# A helical minibinder for a molybdopterin synthase sulfur carrier subunit

An exposed β-sheet poses a mixed chemical problem: its nonpolar side chains offer a surface to bury, while nearby charges and backbone groups need either water or a polar partner. Here a 92-residue minibinder laid a helix across such a site on the sulfur carrier subunit of molybdopterin synthase from Nitrososphaerota. All structures and binding effects described were inferred by computation, not observed in experiments.

Target sequence: MARVKLIMTSTLAMYLNSERELHLEASSVRELLSQLSERFGDAFRQRVLDENGKPKSFVVLYVNGKNIHFAEGLDTKLNDGDEVLILPAIGGGILKSQ

Starting binder sequence: SEKARKRLEELSEVLFRDYREAARRALARLKKSGASEEKLDYVSLLEKYGALSFVQEFGVKNPDLLEKGVSEEEIRRIFNKKADEYFDAIIQ

Modelled complex:
Amino acid sequence: MARVKLIMTSTLAMYLNSERELHLEASSVRELLSQLSERFGDAFRQRVLDENGKPKSFVVLYVNGKNIHFAEGLDTKLNDGDEVLILPAIGGGILKSQ
Amino acid sequence: SEKARKRLEELSEVLFRDYREAARRALARLKKSGASEEKLDYVSLLEKYGALSFVQEFGVKNPDLLEKGVSEEEIRRIFNKKADEYFDAIIQ
Repeated sequence: MARVKLIMTSTLAMYLNSERELHLEASSVRELLSQLSERFGDAFRQRVLDENGKPKSFVVLYVNGKNIHFAEGLDTKLNDGDEVLILPAIGGGILKSQ
Repeated sequence: SEKARKRLEELSEVLFRDYREAARRALARLKKSGASEEKLDYVSLLEKYGALSFVQEFGVKNPDLLEKGVSEEEIRRIFNKKADEYFDAIIQ
């Protein structure tokens, strides 16, 4: 188990009635999302997860600035002191190509 | 390709700075226009955390630039254009 810092947008934190930064223990991104789902219930699931429990397509997850799509996805390992950012898209979405 | 990847790595610090400057230009426009705190917060987080991923995606999508001996100056011009377009789309 690694102690990590979760960083959320102010809008997501407000929706969850939570602080913007939380300290949690998780060994992977998958485990982190599972703990958040348990802690915040349907409020978290409805905003962040699809029906299969995966992050919605417009939600980007970073570990120490690295998008998990360029790592091991949900199986990306977390280490002590890691910073995880959950970044739901605003407006027109996050998938605009370069 | 390995050649493109190595070139991208060599340019990475310069491109990280270019990305952050593009983010800062977008933040300045948001503040000047009186944009919502939500947009300011979102772009501020991208400035802090998004450079690595954006540069990696640029490299994946533009291997020709990195393999064909295109100058650093021209690569940066293209990169800055794409970074500005990226932030423009976000702040609409």

Every change was made in the binder, and each variant was compared with the working design, the best up to that point.

## Leucine 45 to phenylalanine, serine 53 to glycine

Both positions lay in the binder's second helix, its main contact surface. Leu45 rested against target Thr9, Leu85 and Leu87, and Ser53 against target Tyr62.

The predicted effect was strongly negative, and no reliable complex emerged. The ring may have crowded the sheet, or glycine may have loosened the helix.

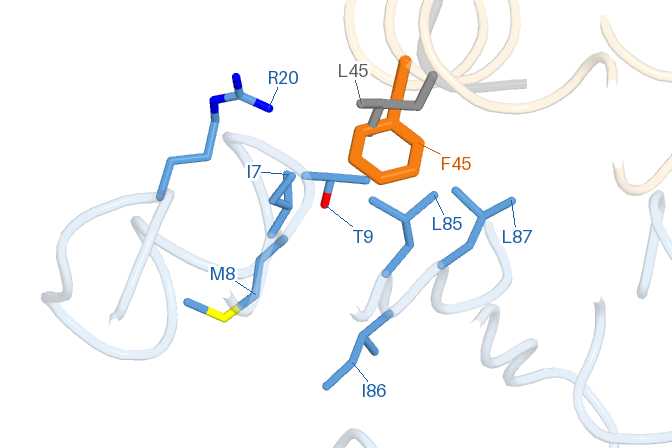
Leucine 45 to phenylalanine near target Thr9, Leu85 and Leu87, with the old side chain gray, the new one orange and the target blue. Here and below, any dashes link polar atoms that lie close in one sampled model; the description keeps to bonds found in a majority of the models.

## Tyrosine 42 to histidine, leucine 45 to glycine

The binder's Tyr42 covered target Leu87, Ala89 and Ile90, one turn from Leu45 on the same nonpolar patch.

This pair had a large negative predicted effect, leaving the binder's placement uncertain. A smaller, more polar ring and a deleted side chain probably left too little hydrophobic surface to bury.

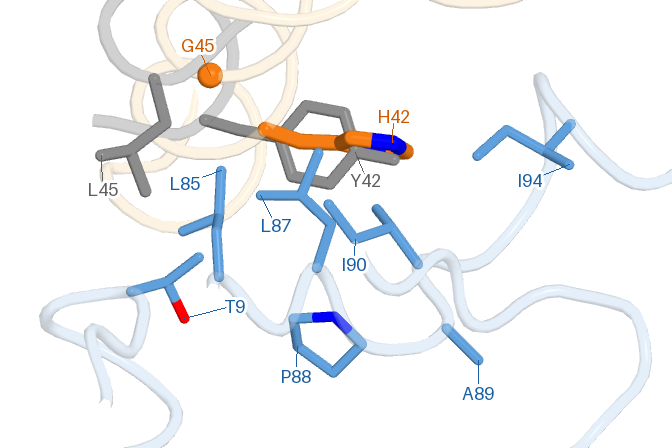
Tyrosine 42 to histidine and leucine 45 to glycine, beside target Leu85, Leu87 and Ile90.

## Leucine 45 to tyrosine, glutamate 57 to tyrosine, lysine 61 to threonine, lysine 82 to leucine

Leu45 sat on the sheet, Glu57 touched target Phe70, and Lys61 hydrogen-bonded to target Ser97. Lys82, in the fourth helix, only grazed target Gln98.

The predicted effect was sharply negative, with no dependable binding mode. A poorly fitting ring at 45 was one possible cause among the four changes.

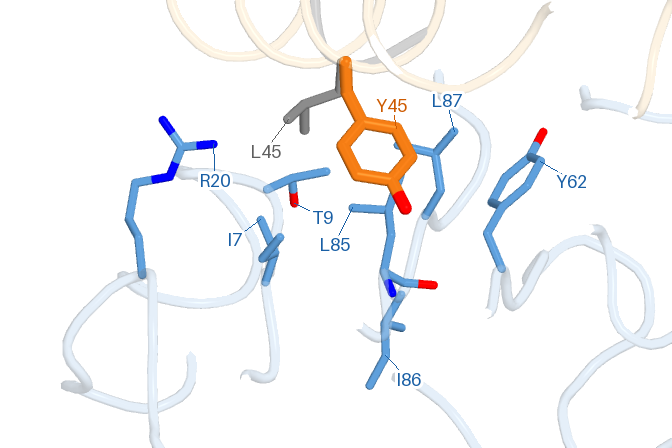
Leucine 45 to tyrosine, overlaid on the earlier design's pose near target Thr9, Leu85 and Leu87.

## Lysine 39 to valine, leucine 45 to glutamine, phenylalanine 54 to threonine, phenylalanine 58 to threonine

Lys39 leaned on target Ile90, and Leu45 on the nonpolar patch. Phe54 met target Gln98 through packing and a backbone hydrogen bond, while Phe58 merely brushed it.

Again the predicted effect was strongly negative and the complex unresolved. Burying an amide among leucines is costly, and three new β-branched residues may also have strained the helix.

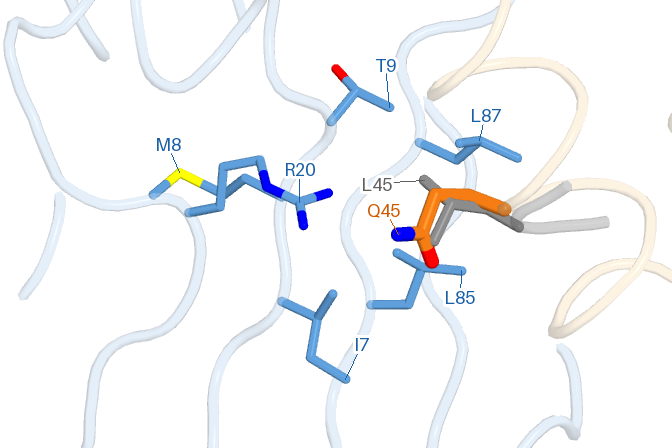
Leucine 45 to glutamine, facing target Thr9, Leu85 and Leu87.

## Leucine 52 to glutamine, phenylalanine 54 to tyrosine, glutamate 57 to methionine

Leu52 lay against target Gly65 and Lys66, Phe54 against target Gln98, and Glu57 against target Phe70.

The predicted effect was positive, and all three changes entered the working design. Gln52 kept the Lys66 contact, Tyr54 scarcely reached Gln98, and Met57 touched both Phe70 and Gln98. The binder's Tyr86 also gained contact with target Ser97. Methionine plausibly suited an aromatic neighbor better than a carboxylate did, and glutamine suited a charged loop, though neither was tested alone.

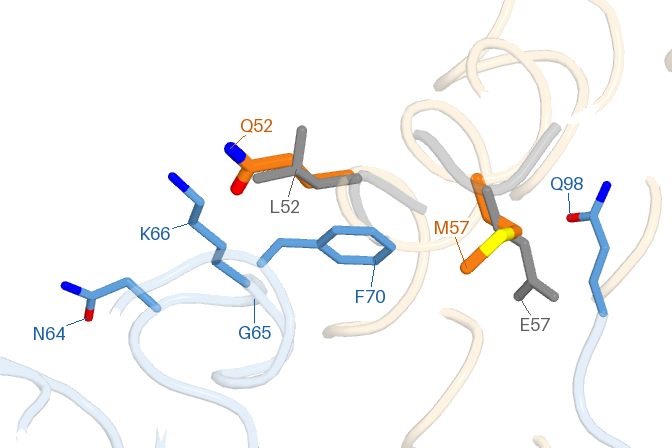
Leucine 52 to glutamine and glutamate 57 to methionine, near target Lys66, Phe70 and Gln98.

## Glutamate 2 to aspartate, serine 53 to glycine, tyrosine 54 to phenylalanine

Glu2, in the first helix, had no lasting target contact. Ser53 touched target Tyr62 and hydrogen-bonded to the backbone of target Gly65 and Asn67, while Tyr54 skimmed target Gln98.

The variant's predicted effect was negative. Asp2 and Phe54 changed little at the interface, but Gly53 only grazed the loop, and the binder's Gln56 left target Phe70. Loss of the serine hydroxyl seemed the likeliest cause.

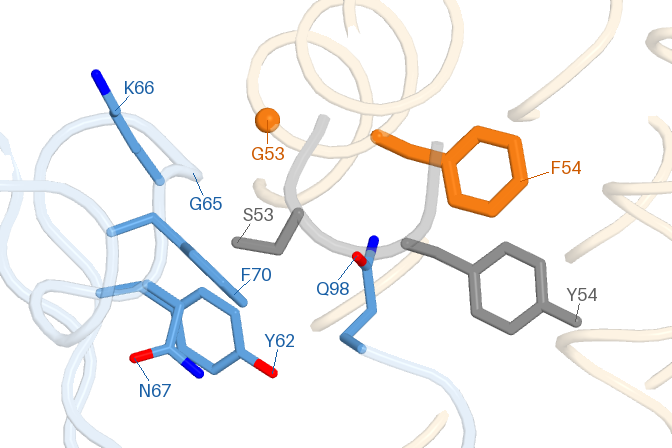
Serine 53 to glycine and tyrosine 54 to phenylalanine, with target Tyr62, Gly65, Asn67 and Gln98.

## Phenylalanine 16 to serine, aspartate 41 to arginine

Phe16, in the first helix, made no steady contact with the target. Asp41 hydrogen-bonded to target Ser10 and formed a salt bridge with target Arg20.

Together these gave a positive predicted effect, and both were kept. Arg41 hydrogen-bonded to the backbone of target Met8 and lay against Ser10 and Arg20, despite the latter's like charge. The binder's Glu37 took over the Ser10 hydrogen bond and Arg20 salt bridge, and Tyr42 gained target Thr9. A few packing contacts lapsed, including binder Leu45 with target Leu87. The extended polar network may have outweighed the repulsion, although Ser16 could have contributed indirectly.

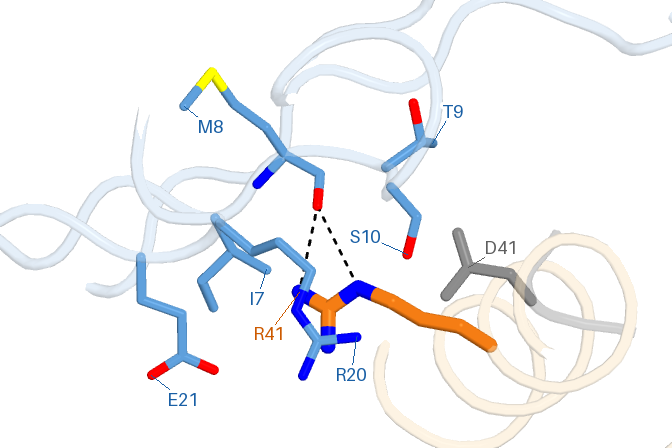
Aspartate 41 to arginine, beside target Met8, Ser10 and Arg20.

## Arginine 41 to leucine, tyrosine 42 to methionine, leucine 45 to tyrosine

Arg41 held the target's Met8 backbone. Tyr42 covered target Thr9, Leu87 and Ile90 and hydrogen-bonded to the backbone of Pro88 and Ile90. Leu45 touched target Thr9 and Leu85.

A large negative effect was predicted, and the binder shifted. Leu41 moved onto target Ile7, Thr9 and Leu85, Met42 retained only Leu87, and Tyr45 reached Tyr62 and the backbone of Asn64, Gly65 and Glu83. These new contacts apparently failed to compensate for the lost hydrogen bonds at 41 and 42.

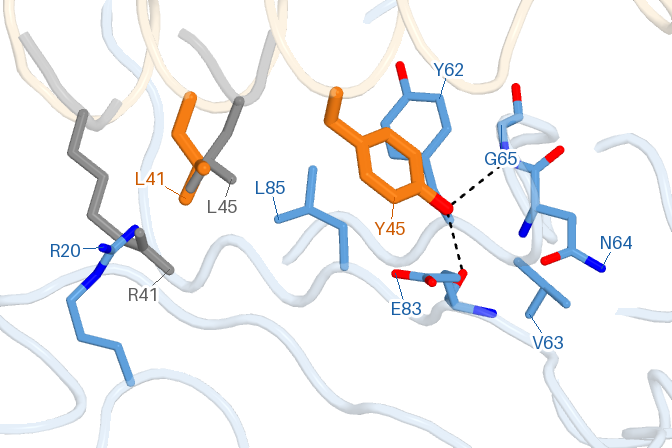
Leucine 45 to tyrosine and arginine 41 to leucine, among target Arg20, Tyr62, Glu83 and Leu85.

## Arginine 41 to methionine, tyrosine 42 to aspartate, isoleucine 90 to lysine

Arg41 and Tyr42 both bonded to target backbone. The binder's own Ile90, in the fourth helix, touched target Ile94.

The predicted effect was heavily negative, and the partners found no convincing arrangement. Two charges had been introduced at nonpolar contacts, which probably carried a desolvation cost.

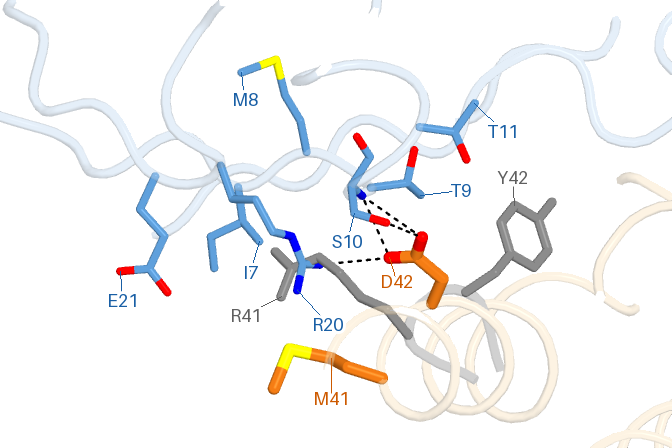
Tyrosine 42 to aspartate and arginine 41 to methionine, near target Met8, Thr9 and Arg20.

## Lysine 48 to arginine, glutamine 52 to glutamate

Lys48 had no regular partner on the target, and Gln52 rested on target Lys66.

The predicted effect proved strongly negative. Yet Arg48 formed a salt bridge with target Glu83, and Glu52 another with Lys66. Binder Arg41 lost its packing against target Ser10, and binder Tyr54 and Tyr86 left target Gln98. Exposed ion pairs often yield little net energy, but the contacts did not explain so large a decline.

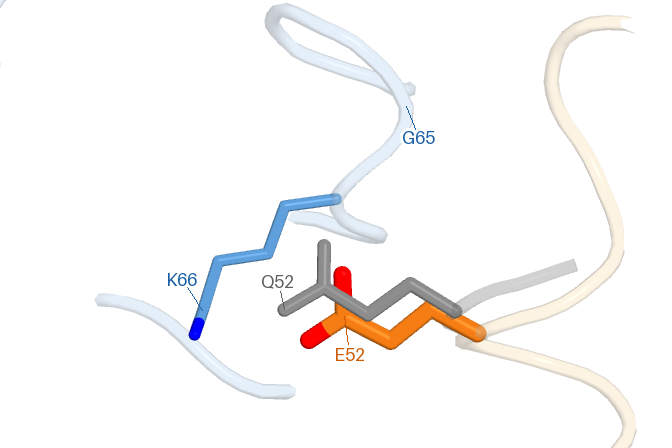
Glutamine 52 to glutamate, next to target Gly65 and Lys66.

## Arginine 41 to tryptophan, methionine 57 to tryptophan, lysine 61 to tyrosine, tyrosine 86 to glutamine

Arg41 bonded to target Met8, Met57 lay on target Phe70 and Gln98, and Lys61 bonded to the backbone of target Ser97 and Gln98. Tyr86 touched target Ile94 and Gln98.

No trustworthy complex resulted, and the predicted effect was strongly negative. Three rigid rings may have been unable to follow the surface as the flexible chains had.

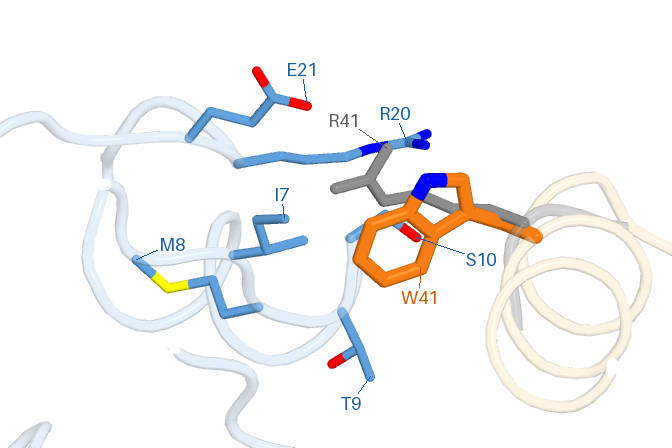
Arginine 41 to tryptophan, by target Met8, Ser10 and Arg20.

## Glutamine 52 to leucine, glutamine 56 to tyrosine, valine 60 to isoleucine, isoleucine 90 to valine

Gln52 touched target Lys66, Gln56 touched target Phe70, and Val60 grazed that same ring. Binder Ile90 met target Ile94.

This set had a large negative predicted effect. Leu52, Tyr56 and Ile60 kept their partners, while Val90 nearly lost Ile94. Binder Ser53 gave up target Tyr62 and gained a bond to the Asn67 backbone. The added nonpolar bulk found no new partners, but the size of the loss remained unexplained.

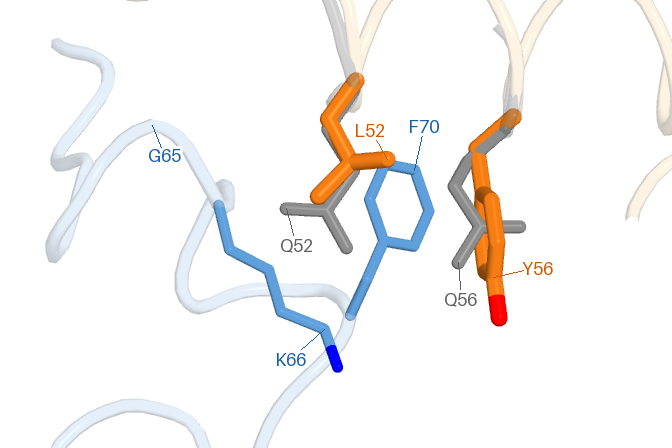
Glutamine 52 to leucine and glutamine 56 to tyrosine, against target Lys66 and Phe70.

## Glutamate 38 to glutamine, arginine 41 to tyrosine, methionine 57 to tyrosine, lysine 61 to asparagine

Glu38 brushed target Ser10 and Thr11. Arg41 and Lys61 bonded to target backbone at opposite ends of the site, and Met57 covered target Phe70.

The predicted effect was steeply negative. Gln38 touched Ser10, and Tyr41 lay on target Thr9 and Arg20 without the Met8 bond. Tyr57 traded Phe70 for target Leu95, Asn61 hardly reached Gln98, and binder Glu37 lost its Ser10 bond. Both ends of the interface had probably loosened.

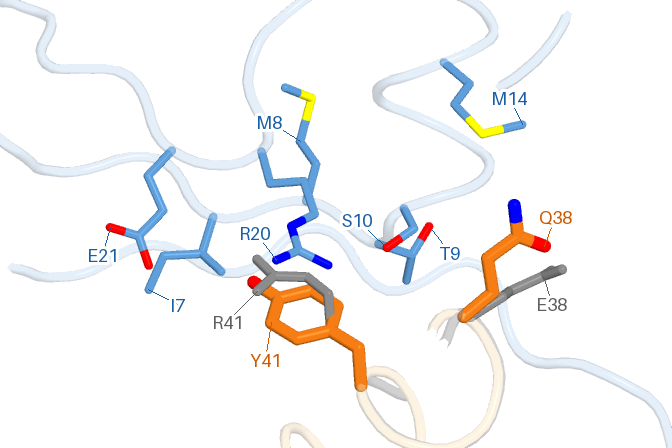
Arginine 41 to tyrosine and glutamate 38 to glutamine, near target Thr9, Ser10 and Arg20.

## Arginine 41 to phenylalanine, serine 53 to glutamate, tyrosine 86 to lysine

Arg41 bonded to target Met8, Ser53 touched target Tyr62 and bonded to Asn67, and Tyr86 lay against target Ile94 and Gln98.

The calculation gave a strongly negative effect and no settled placement. Phenylalanine could not donate arginine's hydrogen bond, and glutamate may have been too large for serine's niche.

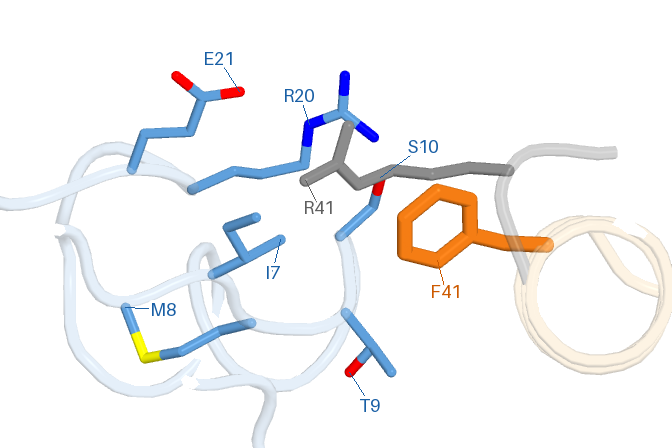
Arginine 41 to phenylalanine, alongside target Met8, Ser10 and Arg20.

## Lysine 48 to arginine, glycine 50 to proline

Lys48 lacked a steady target contact, and Gly50 lay just within reach of target Tyr62.

Here the predicted effect was severely negative, with the binding geometry left in doubt. Proline lacks a backbone NH and probably distorted the contact helix, although Arg48 had also appeared in an earlier unfavorable variant.

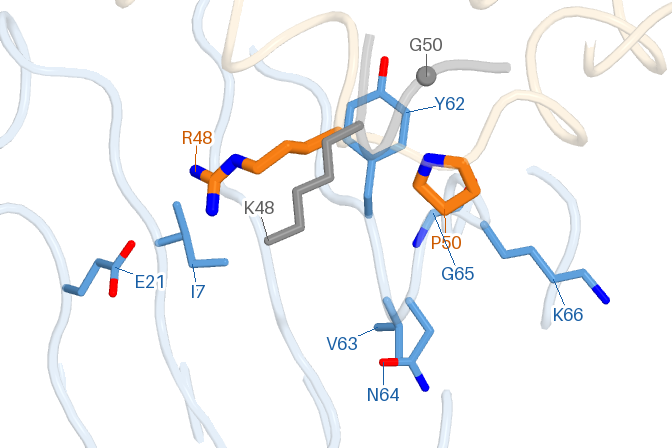
Glycine 50 to proline and lysine 48 to arginine, superposed on the earlier design's pose near target Tyr62 and Gly65.

## Valine 14 to proline, lysine 32 to arginine, serine 33 to alanine, glutamine 52 to glutamate

Val14, Lys32 and Ser33 belonged to the first helix and had no persistent target contacts. Gln52 lay against target Lys66.

The predicted effect was positive, and all four changes were retained. Glu52 formed a salt bridge with Lys66, the other three stayed off the target, and binder Ser53 lost contact with target Tyr62. The same bridge had accompanied a large loss alongside Arg48, so its value may have depended on context, or the gain may have come indirectly from the first helix.

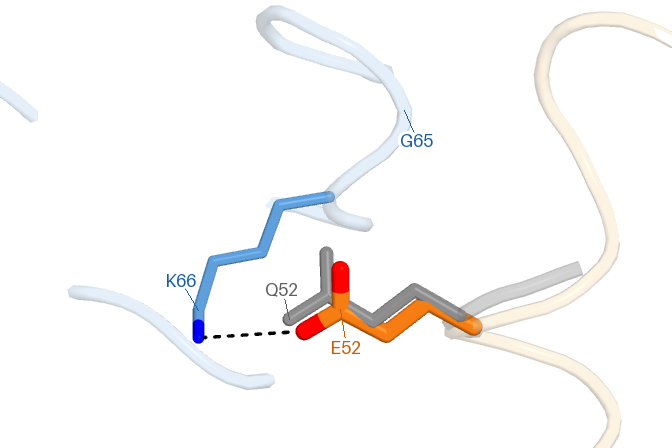
Glutamine 52 to glutamate, shown with target Gly65 and Lys66.

## What the target asked of a binder

That variant was the best overall, with a confidently modelled interface and a strongly positive predicted effect relative to the start.

Final binder sequence: SEKARKRLEELSEPLSRDYREAARRALARLKRAGASEEKLRYVSLLEKYGAESYVQMFGVKNPDLLEKGVSEEEIRRIFNKKADEYFDAIIQ

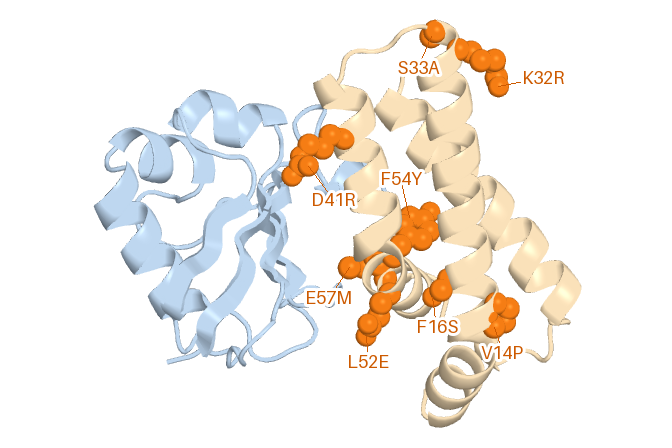
The final complex, with the target pale blue, the binder pale orange and side chains that differ from the start as orange spheres.

The predictions favored a nonpolar center on an unbroken helix. Binder Tyr42, Leu45, Leu46 and Tyr49 covered target Ile7, Thr9, Leu85, Leu87 and Ile90, with the tyrosines also hydrogen-bonding to the Pro88 and Ile90 backbone and to Glu83.

At one edge, the favored arrangement was a long donor, Arg41, reaching the target's Met8 backbone, with acidic Glu37 serving target Ser10 and Arg20. At the other, it was polar or acidic character at 52 beside target Lys66, a small hydroxyl at 53 for target Asn67, and Gln56 with flexible Met57 against target Phe70.

The predictions disfavored variants that replaced Tyr42, Leu45 or Ser53, put nonpolar or aromatic residues at 41, or introduced rings at 57, arginine at 48 or proline at 50. Because changes always came in groups, these preferences remained inferences, and extra salt bridges alone did not ensure stronger predicted binding.